# Shaping a nanobody against YmgB/AriR

The target is the biofilm and acid-resistance regulator YmgB/AriR from Erwiniaceae.

Target sequence: MQEQQTNTAAEIEAYLMASVKNMDDESMVIGEIIAELTAREGMVSNKKIIMQLLERLETEHDVVMLDVYRNALEIVVHRTPDDLVK

Starting nanobody: QVQLVESGGGSVQAGGSLRLSCAASGTLNKYAILGWFRQAPGKEREGVAALYKPSGSTYYADSVKGRFTVSLDNAKNTVYLQMNSLKPEDTALYYCAAIQLSFSSSGSLSAEGYWGQGTQVTVSA

The predicted pose of the binder on its target:
Amino acid sequence: MQEQQTNTAAEIEAYLMASVKNMDDESMVIGEIIAELTAREGMVSNKKIIMQLLERLETEHDVVMLDVYRNALEIVVHRTPDDLVK
Amino acid sequence: QVQLVESGGGSVQAGGSLRLSCAASGTLNKYAILGWFRQAPGKEREGVAALYKPSGSTYYADSVKGRFTVSLDNAKNTVYLQMNSLKPEDTALYYCAAIQLSFSSSGSLSAEGYWGQGTQVTVSA
Repeated sequence: MQEQQTNTAAEIEAYLMASVKNMDDESMVIGEIIAELTAREGMVSNKKIIMQLLERLETEHDVVMLDVYRNALEIVVHRTPDDLVK
Repeated sequence: QVQLVESGGGSVQAGGSLRLSCAASGTLNKYAILGWFRQAPGKEREGVAALYKPSGSTYYADSVKGRFTVSLDNAKNTVYLQMNSLKPEDTALYYCAAIQLSFSSSGSLSAEGYWGQGTQVTVSA
């Protein structure tokens, strides 16, 4: 983590890179879903991400993975008000 | 901000192969998703392939699965699309994209794409 407040592009980028290196399972799953939607549909929305997570919840039997998908769903619903606009 | 330049397009007969290259100026470190898109005349732009860098996983549109392969050469800072068994339906302008995932100050997740100018692929019957 950075120890000081800064707004230089390089220091902001280093903070984001450190966050990526410490990715949890939920963030990995969300990113994989976004990549798949990008390739298959050419677009991504919160609704589509939520639909993919719901499908995984419906078909997954591993308790650990079910917990990961539930937590990922909570992140998408609470952190992104539906605006994945480019 | 990264700049992307596609190359490797051209004309080929059906059944042939082409390899597209997408050279990046600047680091690709902050772009979690690297992808290829295409747009044929009179049609909407569609996705072709994507690579999720943190996992190395690759994803493909159903129409190209098994024929196209996306890859990244980190040393050359270049994304590739290997296209085999080409069909006339693959004729399109092909774009490379680098997609940054980020959180806003309000906590929102956003995805921003940076695109090249495209390279033309034409497949004759």

Every structure and binding effect described here is computed, and none has been measured.

## CDR2 and the target's helical face

Tyr59Asn, in the nanobody's CDR2 (numbering is sequential along each chain), scores far below the starting design. The tyrosine lies against target Ala35 and Glu36, and with asparagine there is no reliable model of the complex. A broad ring probably covers this stretch of helix better than a short amide can.

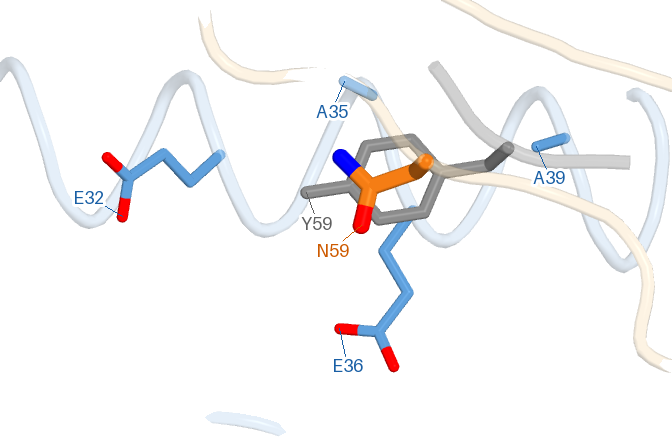
Tyr59Asn near target Glu32, Ala35, Glu36 and Ala39, with the old side chain in gray, the new one in orange and the target's residues in blue. Each close-up shows one of several predicted models, with close polar atoms joined by dashes; the text follows the consensus of the predictions, so the two can differ.

Pro54Tyr, also in CDR2, is expected to reduce affinity sharply. Proline touches target Met23 and Met28, while the tyrosine variant finds no convincing placement. Proline restricts the backbone as well as offering a nonpolar surface, so it may help shape the loop.

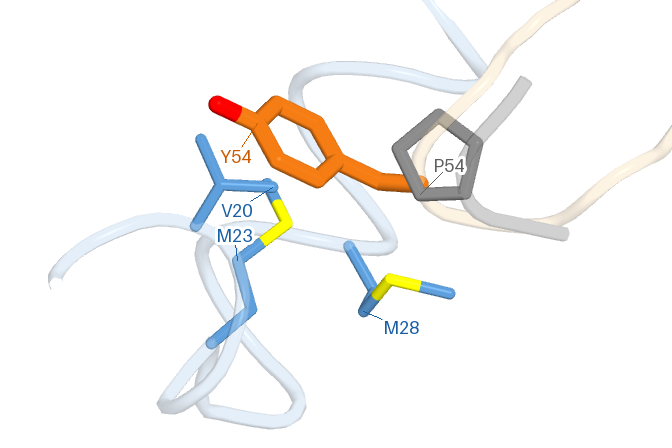
Pro54Tyr laid onto the parent's pose, near target Val20, Met23 and Met28.

Combining Pro54Ser with Ser55Thr gives a variant that underperforms badly in silico. Pro54's methionine contacts and Ser55's hydrogen bond to target Glu32 give way to an uncertain binding mode. Threonine keeps a hydroxyl, which makes the proline a tempting suspect, but either swap could be responsible.

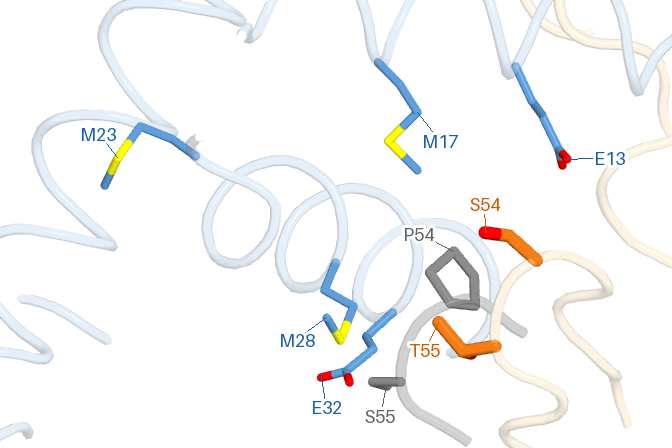
Pro54Ser and Ser55Thr, with target Met23, Met28 and Glu32 among the residues drawn.

## The CDR3 patch and its CDR2 neighbors

Leu109Tyr, in CDR3, is expected to enhance affinity, and this variant becomes the parent. Leucine only grazes target Ile30, Ile34 and Arg79. With tyrosine the nanobody shifts, and the ring settles against those residues and Val76, while the residue also hydrogen-bonds to target Asn46. Tyrosine seems well suited to a greasy patch with a polar partner at its edge.

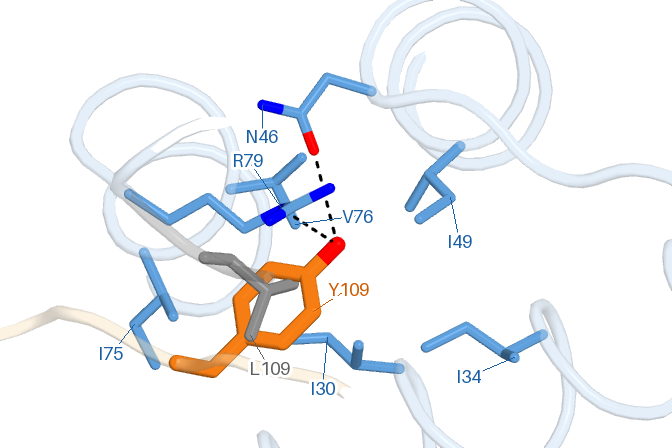
Leu109Tyr among target Ile30, Ile34, Asn46, Val76 and Arg79.

A CDR2 variant with Tyr52His and Tyr59Ser is expected to be a much weaker binder than the new parent. Tyr52 hydrogen-bonds to the backbone of target Met28 and lies across Met28, Gly31, Glu32 and Ala35, where the small glycine and alanine leave room for a ring. With both tyrosines replaced by smaller residues, no dependable pose emerges.

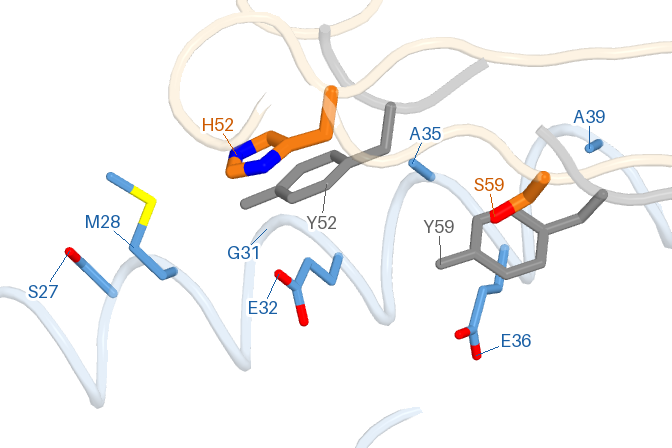
Tyr52His and Tyr59Ser along target Met28, Gly31, Glu32, Ala35 and Glu36.

Tyr52Leu with Ser55Ala also scores far below the parent. Neither new side chain can make a hydrogen bond, whereas the old residues bond to the target's Met28 backbone and Glu32. The complex is no longer modelled with confidence, which hints that nonpolar contact alone is not enough here.

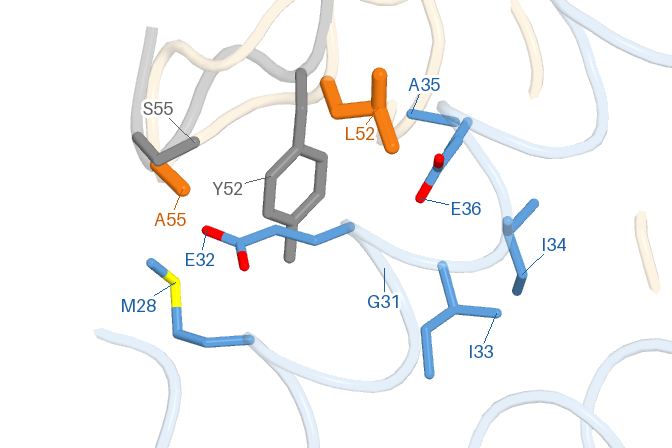
Tyr52Leu and Ser55Ala laid onto the parent's pose, near target Met28, Gly31, Glu32 and Ala35.

In CDR3, Phe103Gln is expected to reduce affinity substantially. Phenylalanine rests against target Ser27 and Ile30, but glutamine merely brushes Ile75 and Arg79 in a shifted pose. The nanobody's Tyr109 also loses touch with target Ile34 and Val76, suggesting that the hydrophobic ring at 103 helps seat the rest of the loop.

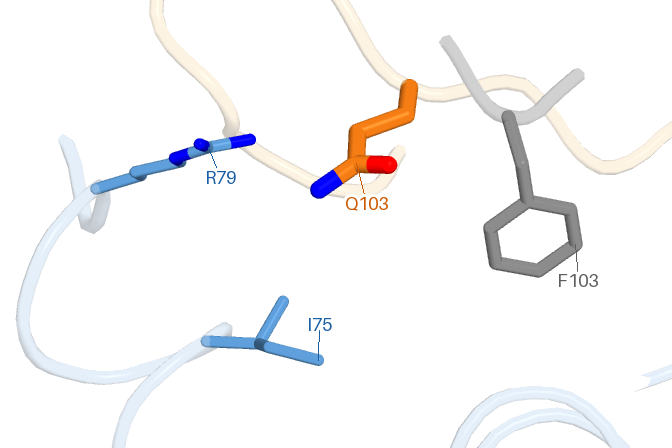
Phe103Gln near target Ile75 and Arg79, with the old binder laid onto the new pose.

The pairing of Tyr52Arg in CDR2 and Ser104Tyr in CDR3 underperforms the parent by a wide margin in silico. Ser104 has no consistent target contact to lose, whereas Tyr52 has its backbone hydrogen bond and its seat over target Gly31. Arginine might look like a partner for target Glu32, yet the variant has no trustworthy pose in which to find such a pairing.

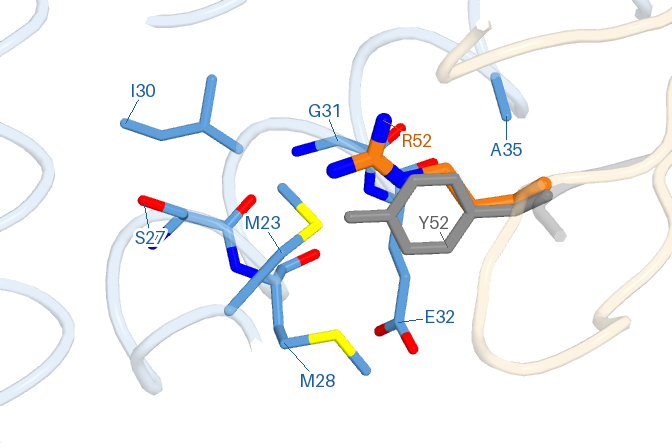
Tyr52Arg laid onto the parent's pose, near target Met28, Gly31, Glu32 and Ala35.

With Pro54Gly and Phe103Leu, the nanobody is expected to be a far weaker binder. In the parent, Pro54 meets target Met28, and Phe103 meets Ser27 and Ile30. Glycine may loosen CDR2 while leucine offers CDR3 less surface, but the variant's placement is too uncertain to tell which matters.

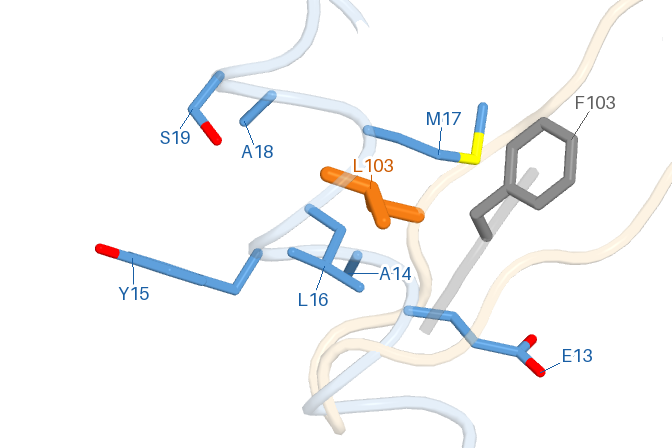
Phe103Leu laid onto the parent's pose, with the target drawn from Glu13 to Ser19.

## Around the target's Ile34 and Ala35

Ser57Pro and Tyr59His, both in CDR2, together score far below the parent. Ser57 makes only light contact with target Glu32, and Tyr59 covers Ala35 and Glu36. No convincing complex remains, perhaps because proline strains the backbone or because histidine's smaller, more polar ring is a poor substitute.

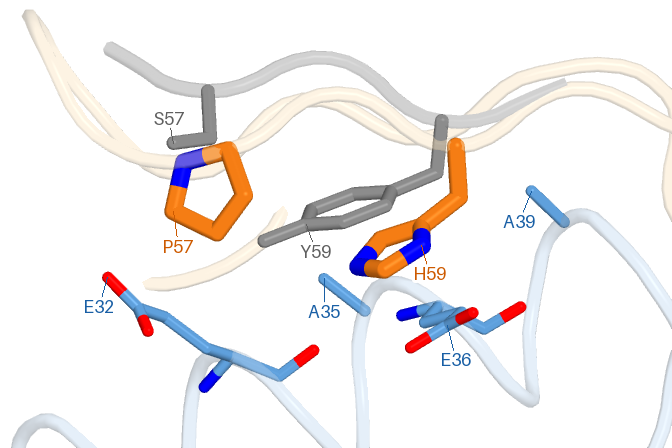
Ser57Pro and Tyr59His laid onto the parent's pose, near target Glu32, Ala35, Glu36 and Ala39.

A large drop in affinity is expected from Pro54Gln with the CDR3 swap Leu101Tyr. The parent's Leu101 makes an aliphatic contact with target Ile34, and Pro54 touches Met28. The variant cannot be placed reliably, and since it also gives up the proline, it says little about tyrosine at 101 alone.

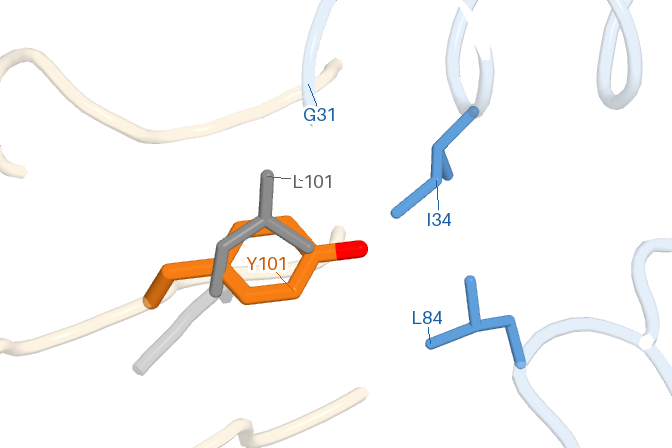
Leu101Tyr laid onto the parent's pose, near target Gly31, Ile34 and Leu84.

Tyr52Asp, on its own, underperforms severely in silico. The ring spanning target Met28 to Ala35 becomes a short carboxylate, and the binding mode is left unresolved. Lost coverage is a likely cause, possibly compounded by repulsion from target Glu32. As a single swap, it gives the most direct evidence that Tyr52 matters.

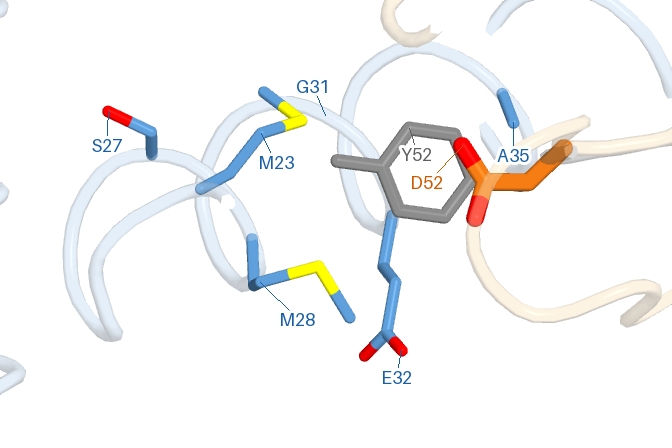
Tyr52Asp laid onto the parent's pose, near target Met28, Gly31, Glu32 and Ala35.

Ala50Phe with Tyr52Arg, both in CDR2, is expected to make a much weaker binder. Ala50 sits against target Ala35 and Ala39, and such a close meeting of methyl groups may leave little room for phenylalanine. But Tyr52's contacts are at stake too, and without a credible pose the effects cannot be separated.

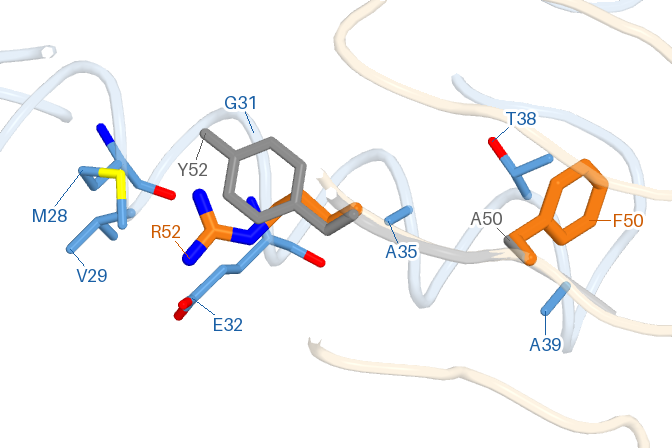
Ala50Phe and Tyr52Arg laid onto the parent's pose, near target Gly31, Glu32, Ala35 and Ala39.

Tyr59Asn returns alongside the CDR3 swap Ser106Asn, and the variant scores far below the parent. This time Asn59 still reaches target Ala35 and Glu36, and the nanobody's Ser57 gains a hydrogen bond to Glu32. Position 106 has no lasting contact before or after. The contacts do not explain the drop, though it agrees with the earlier result for Tyr59Asn alone.

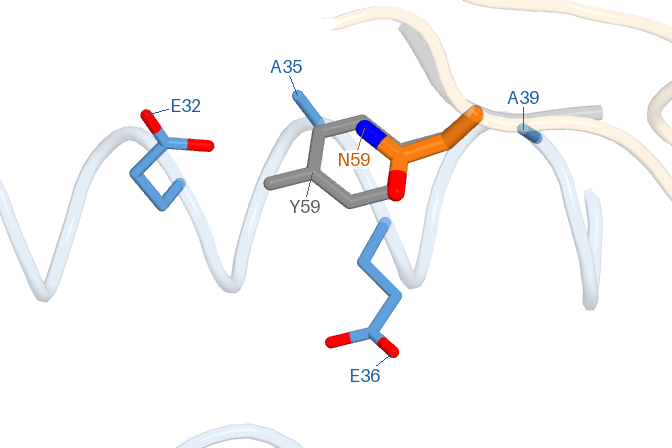
Tyr59Asn beside target Glu32, Ala35, Glu36 and Ala39.

## CDR1 and the edges of the interface

Asn29Val in CDR1 with Gly107Tyr in CDR3 outperforms the parent in silico, and both swaps are carried forward. Position 29 makes no regular target contact in either form. Gly107 skims target Ile75 and His78, whereas Tyr107 nestles against Met23, Asn71, Glu74 and Ile75 and hydrogen-bonds to Asn71.

Elsewhere, the nanobody's Tyr31 gains a hydrogen bond to target Asp24 and contact with Ser27, and its Ala50 reaches Thr38. Its Tyr52 lets go of target Ala35, and its Tyr109 of Ile34. The added ring is a plausible source of the gain, although neither swap is tested alone.

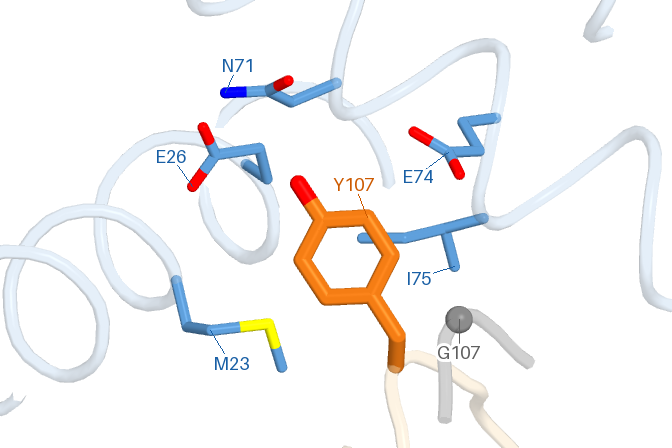
Gly107Tyr among target Met23, Asn71, Glu74 and Ile75.

Tyr31Phe in CDR1 plus Tyr59Trp in CDR2 is expected to reduce affinity. Phe31 stays against target Ser27 but lacks the hydroxyl for bonding to Asp24. Trp59 adds target Glu32 to the Ala35 and Glu36 contacts. Meanwhile the nanobody's Tyr109 regains target Ile34, and its Ala50 loses Thr38. Either swap could carry the cost, and the larger ring evidently does not secure a net gain.

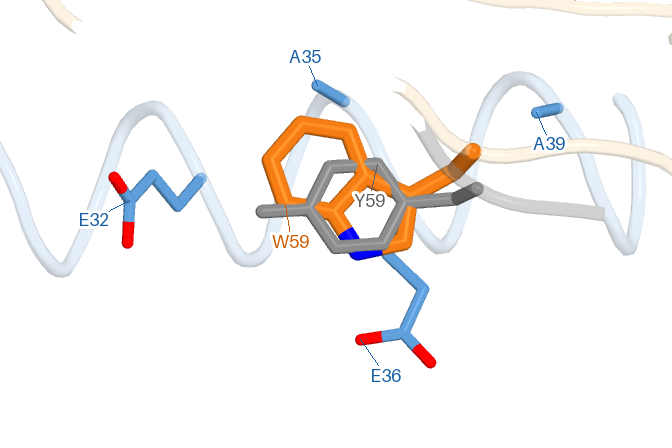
Tyr59Trp against target Glu32, Ala35, Glu36 and Ala39.

The variant carrying Tyr31Asn and the CDR3 swap Gly113Val is expected to be a stronger binder, and it takes over as the parent. Asn31 gives up the hydrogen bond to target Asp24 and only just reaches Ser27. Val113 lightly touches target Leu84 and Val85, where glycine had no stable contact.

The more notable changes are indirect. The nanobody's Lys30 forms a salt bridge with target Asp24, its framework Arg45 hydrogen-bonds to the Lys86 backbone, and its Phe103 picks up Ile75. The swaps may let their neighbors settle better, and Tyr31's hydrogen bond appears dispensable in this setting.

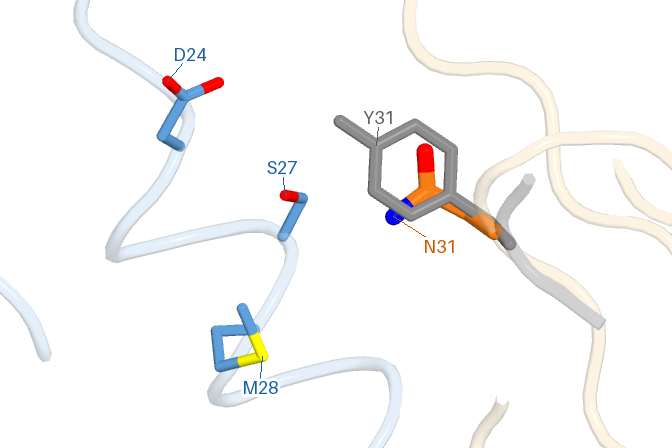
Tyr31Asn near target Asp24, Ser27 and Met28.

Asn31His with Ser105Thr in CDR3 scores about level with the parent, so neither is kept. His31 lies more fully against target Ser27, while Thr105 loses serine's faint contact with Val20. The nanobody's Ile33 gains target Gly31, its Ala50 gains Ala39, and its Tyr59 hydrogen-bonds to Glu32. However, its Phe103 leaves Ile75 and its framework Trp115 leaves Val85, so gains and losses may simply cancel.

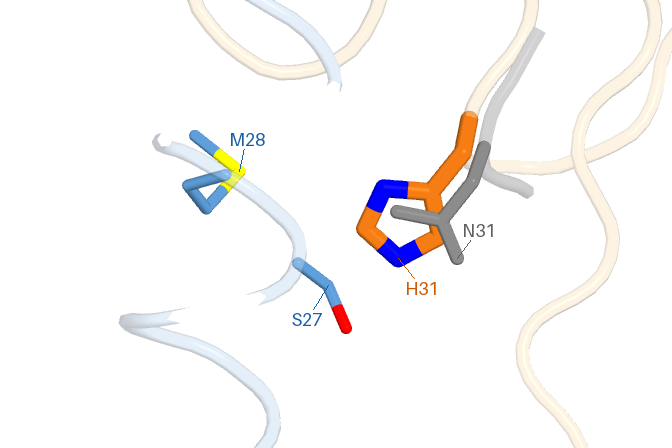
Asn31His beside target Ser27 and Met28.

Pro54Phe together with Tyr109Ser underperforms the parent heavily in silico. Phe54 keeps target Met28 and adds Asp24, the nanobody's Ile33 gains Gly31, and its Lys65 is no longer close to the like-charged target Arg40. But Ser109 only skims target Ile75 and Arg79, losing tyrosine's snug fit against them and Val76, along with the Asn46 hydrogen bond. That loss probably hurts, though removing the proline may contribute as well.

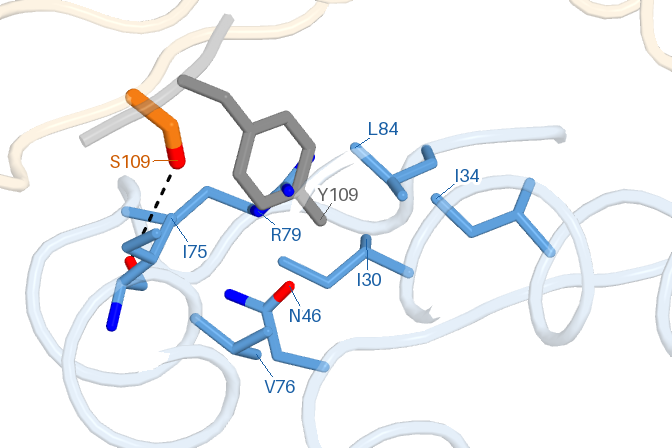
Tyr109Ser among target Asn46, Ile75, Val76 and Arg79.

## The interface as a whole

The best design carries Asn29Val, Tyr31Asn, Gly107Tyr, Leu109Tyr and Gly113Val. It scores far above the starting nanobody, and its interface is predicted with confidence.

Final nanobody: QVQLVESGGGSVQAGGSLRLSCAASGTLVKNAILGWFRQAPGKEREGVAALYKPSGSTYYADSVKGRFTVSLDNAKNTVYLQMNSLKPEDTALYYCAAIQLSFSSSYSYSAEVYWGQGTQVTVSA

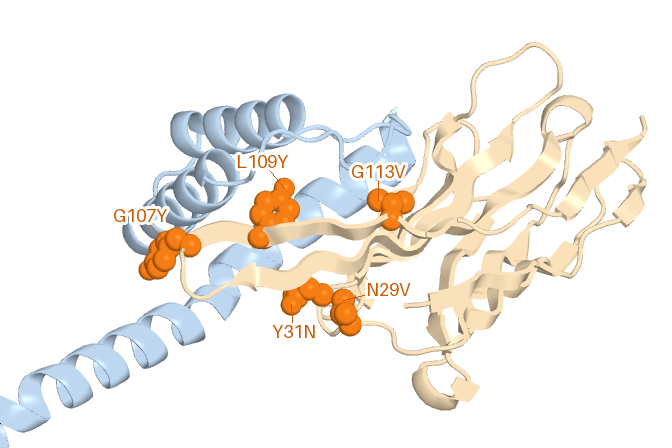
The final complex, with the target in pale blue, the nanobody in pale orange and the side chains that differ from the start as orange spheres.

The predictions favor keeping CDR2 as it is. Its Tyr52 covers target Met28, Gly31 and Glu32, now hydrogen-bonding to the Ser27 backbone, and its Tyr59 covers Glu32, Ala35 and Glu36. Around them, the nanobody keeps a small Ala50, a rigid Pro54 against target Met28, and serines at 55 and 57 that bond to Glu32.

In CDR3, they favor aromatic side chains. Phe103 meets target Met23, Ser27, Ile30 and Ile75, and Tyr107 also leans on Ile75. Tyr109, the only gain traced to a single swap, lies against target Ile75, Val76 and Arg79 and bonds to Asn46. The nanobody's aliphatic Ile33, Ile99 and Leu101 gather around target Ile34. At the edges, its Lys30 supplies a positive charge for target Asp24, while its framework Phe37, Arg45 and Trp115 engage the tail at Val85 and Lys86.

The predictions argue against replacing the nanobody's Pro54 or trading its rings at 52, 59, 103 and 109 for small or polar side chains. They favor a binder that preserves these residues and extends CDR3's cover of the hydrophobic surface around target Ile75.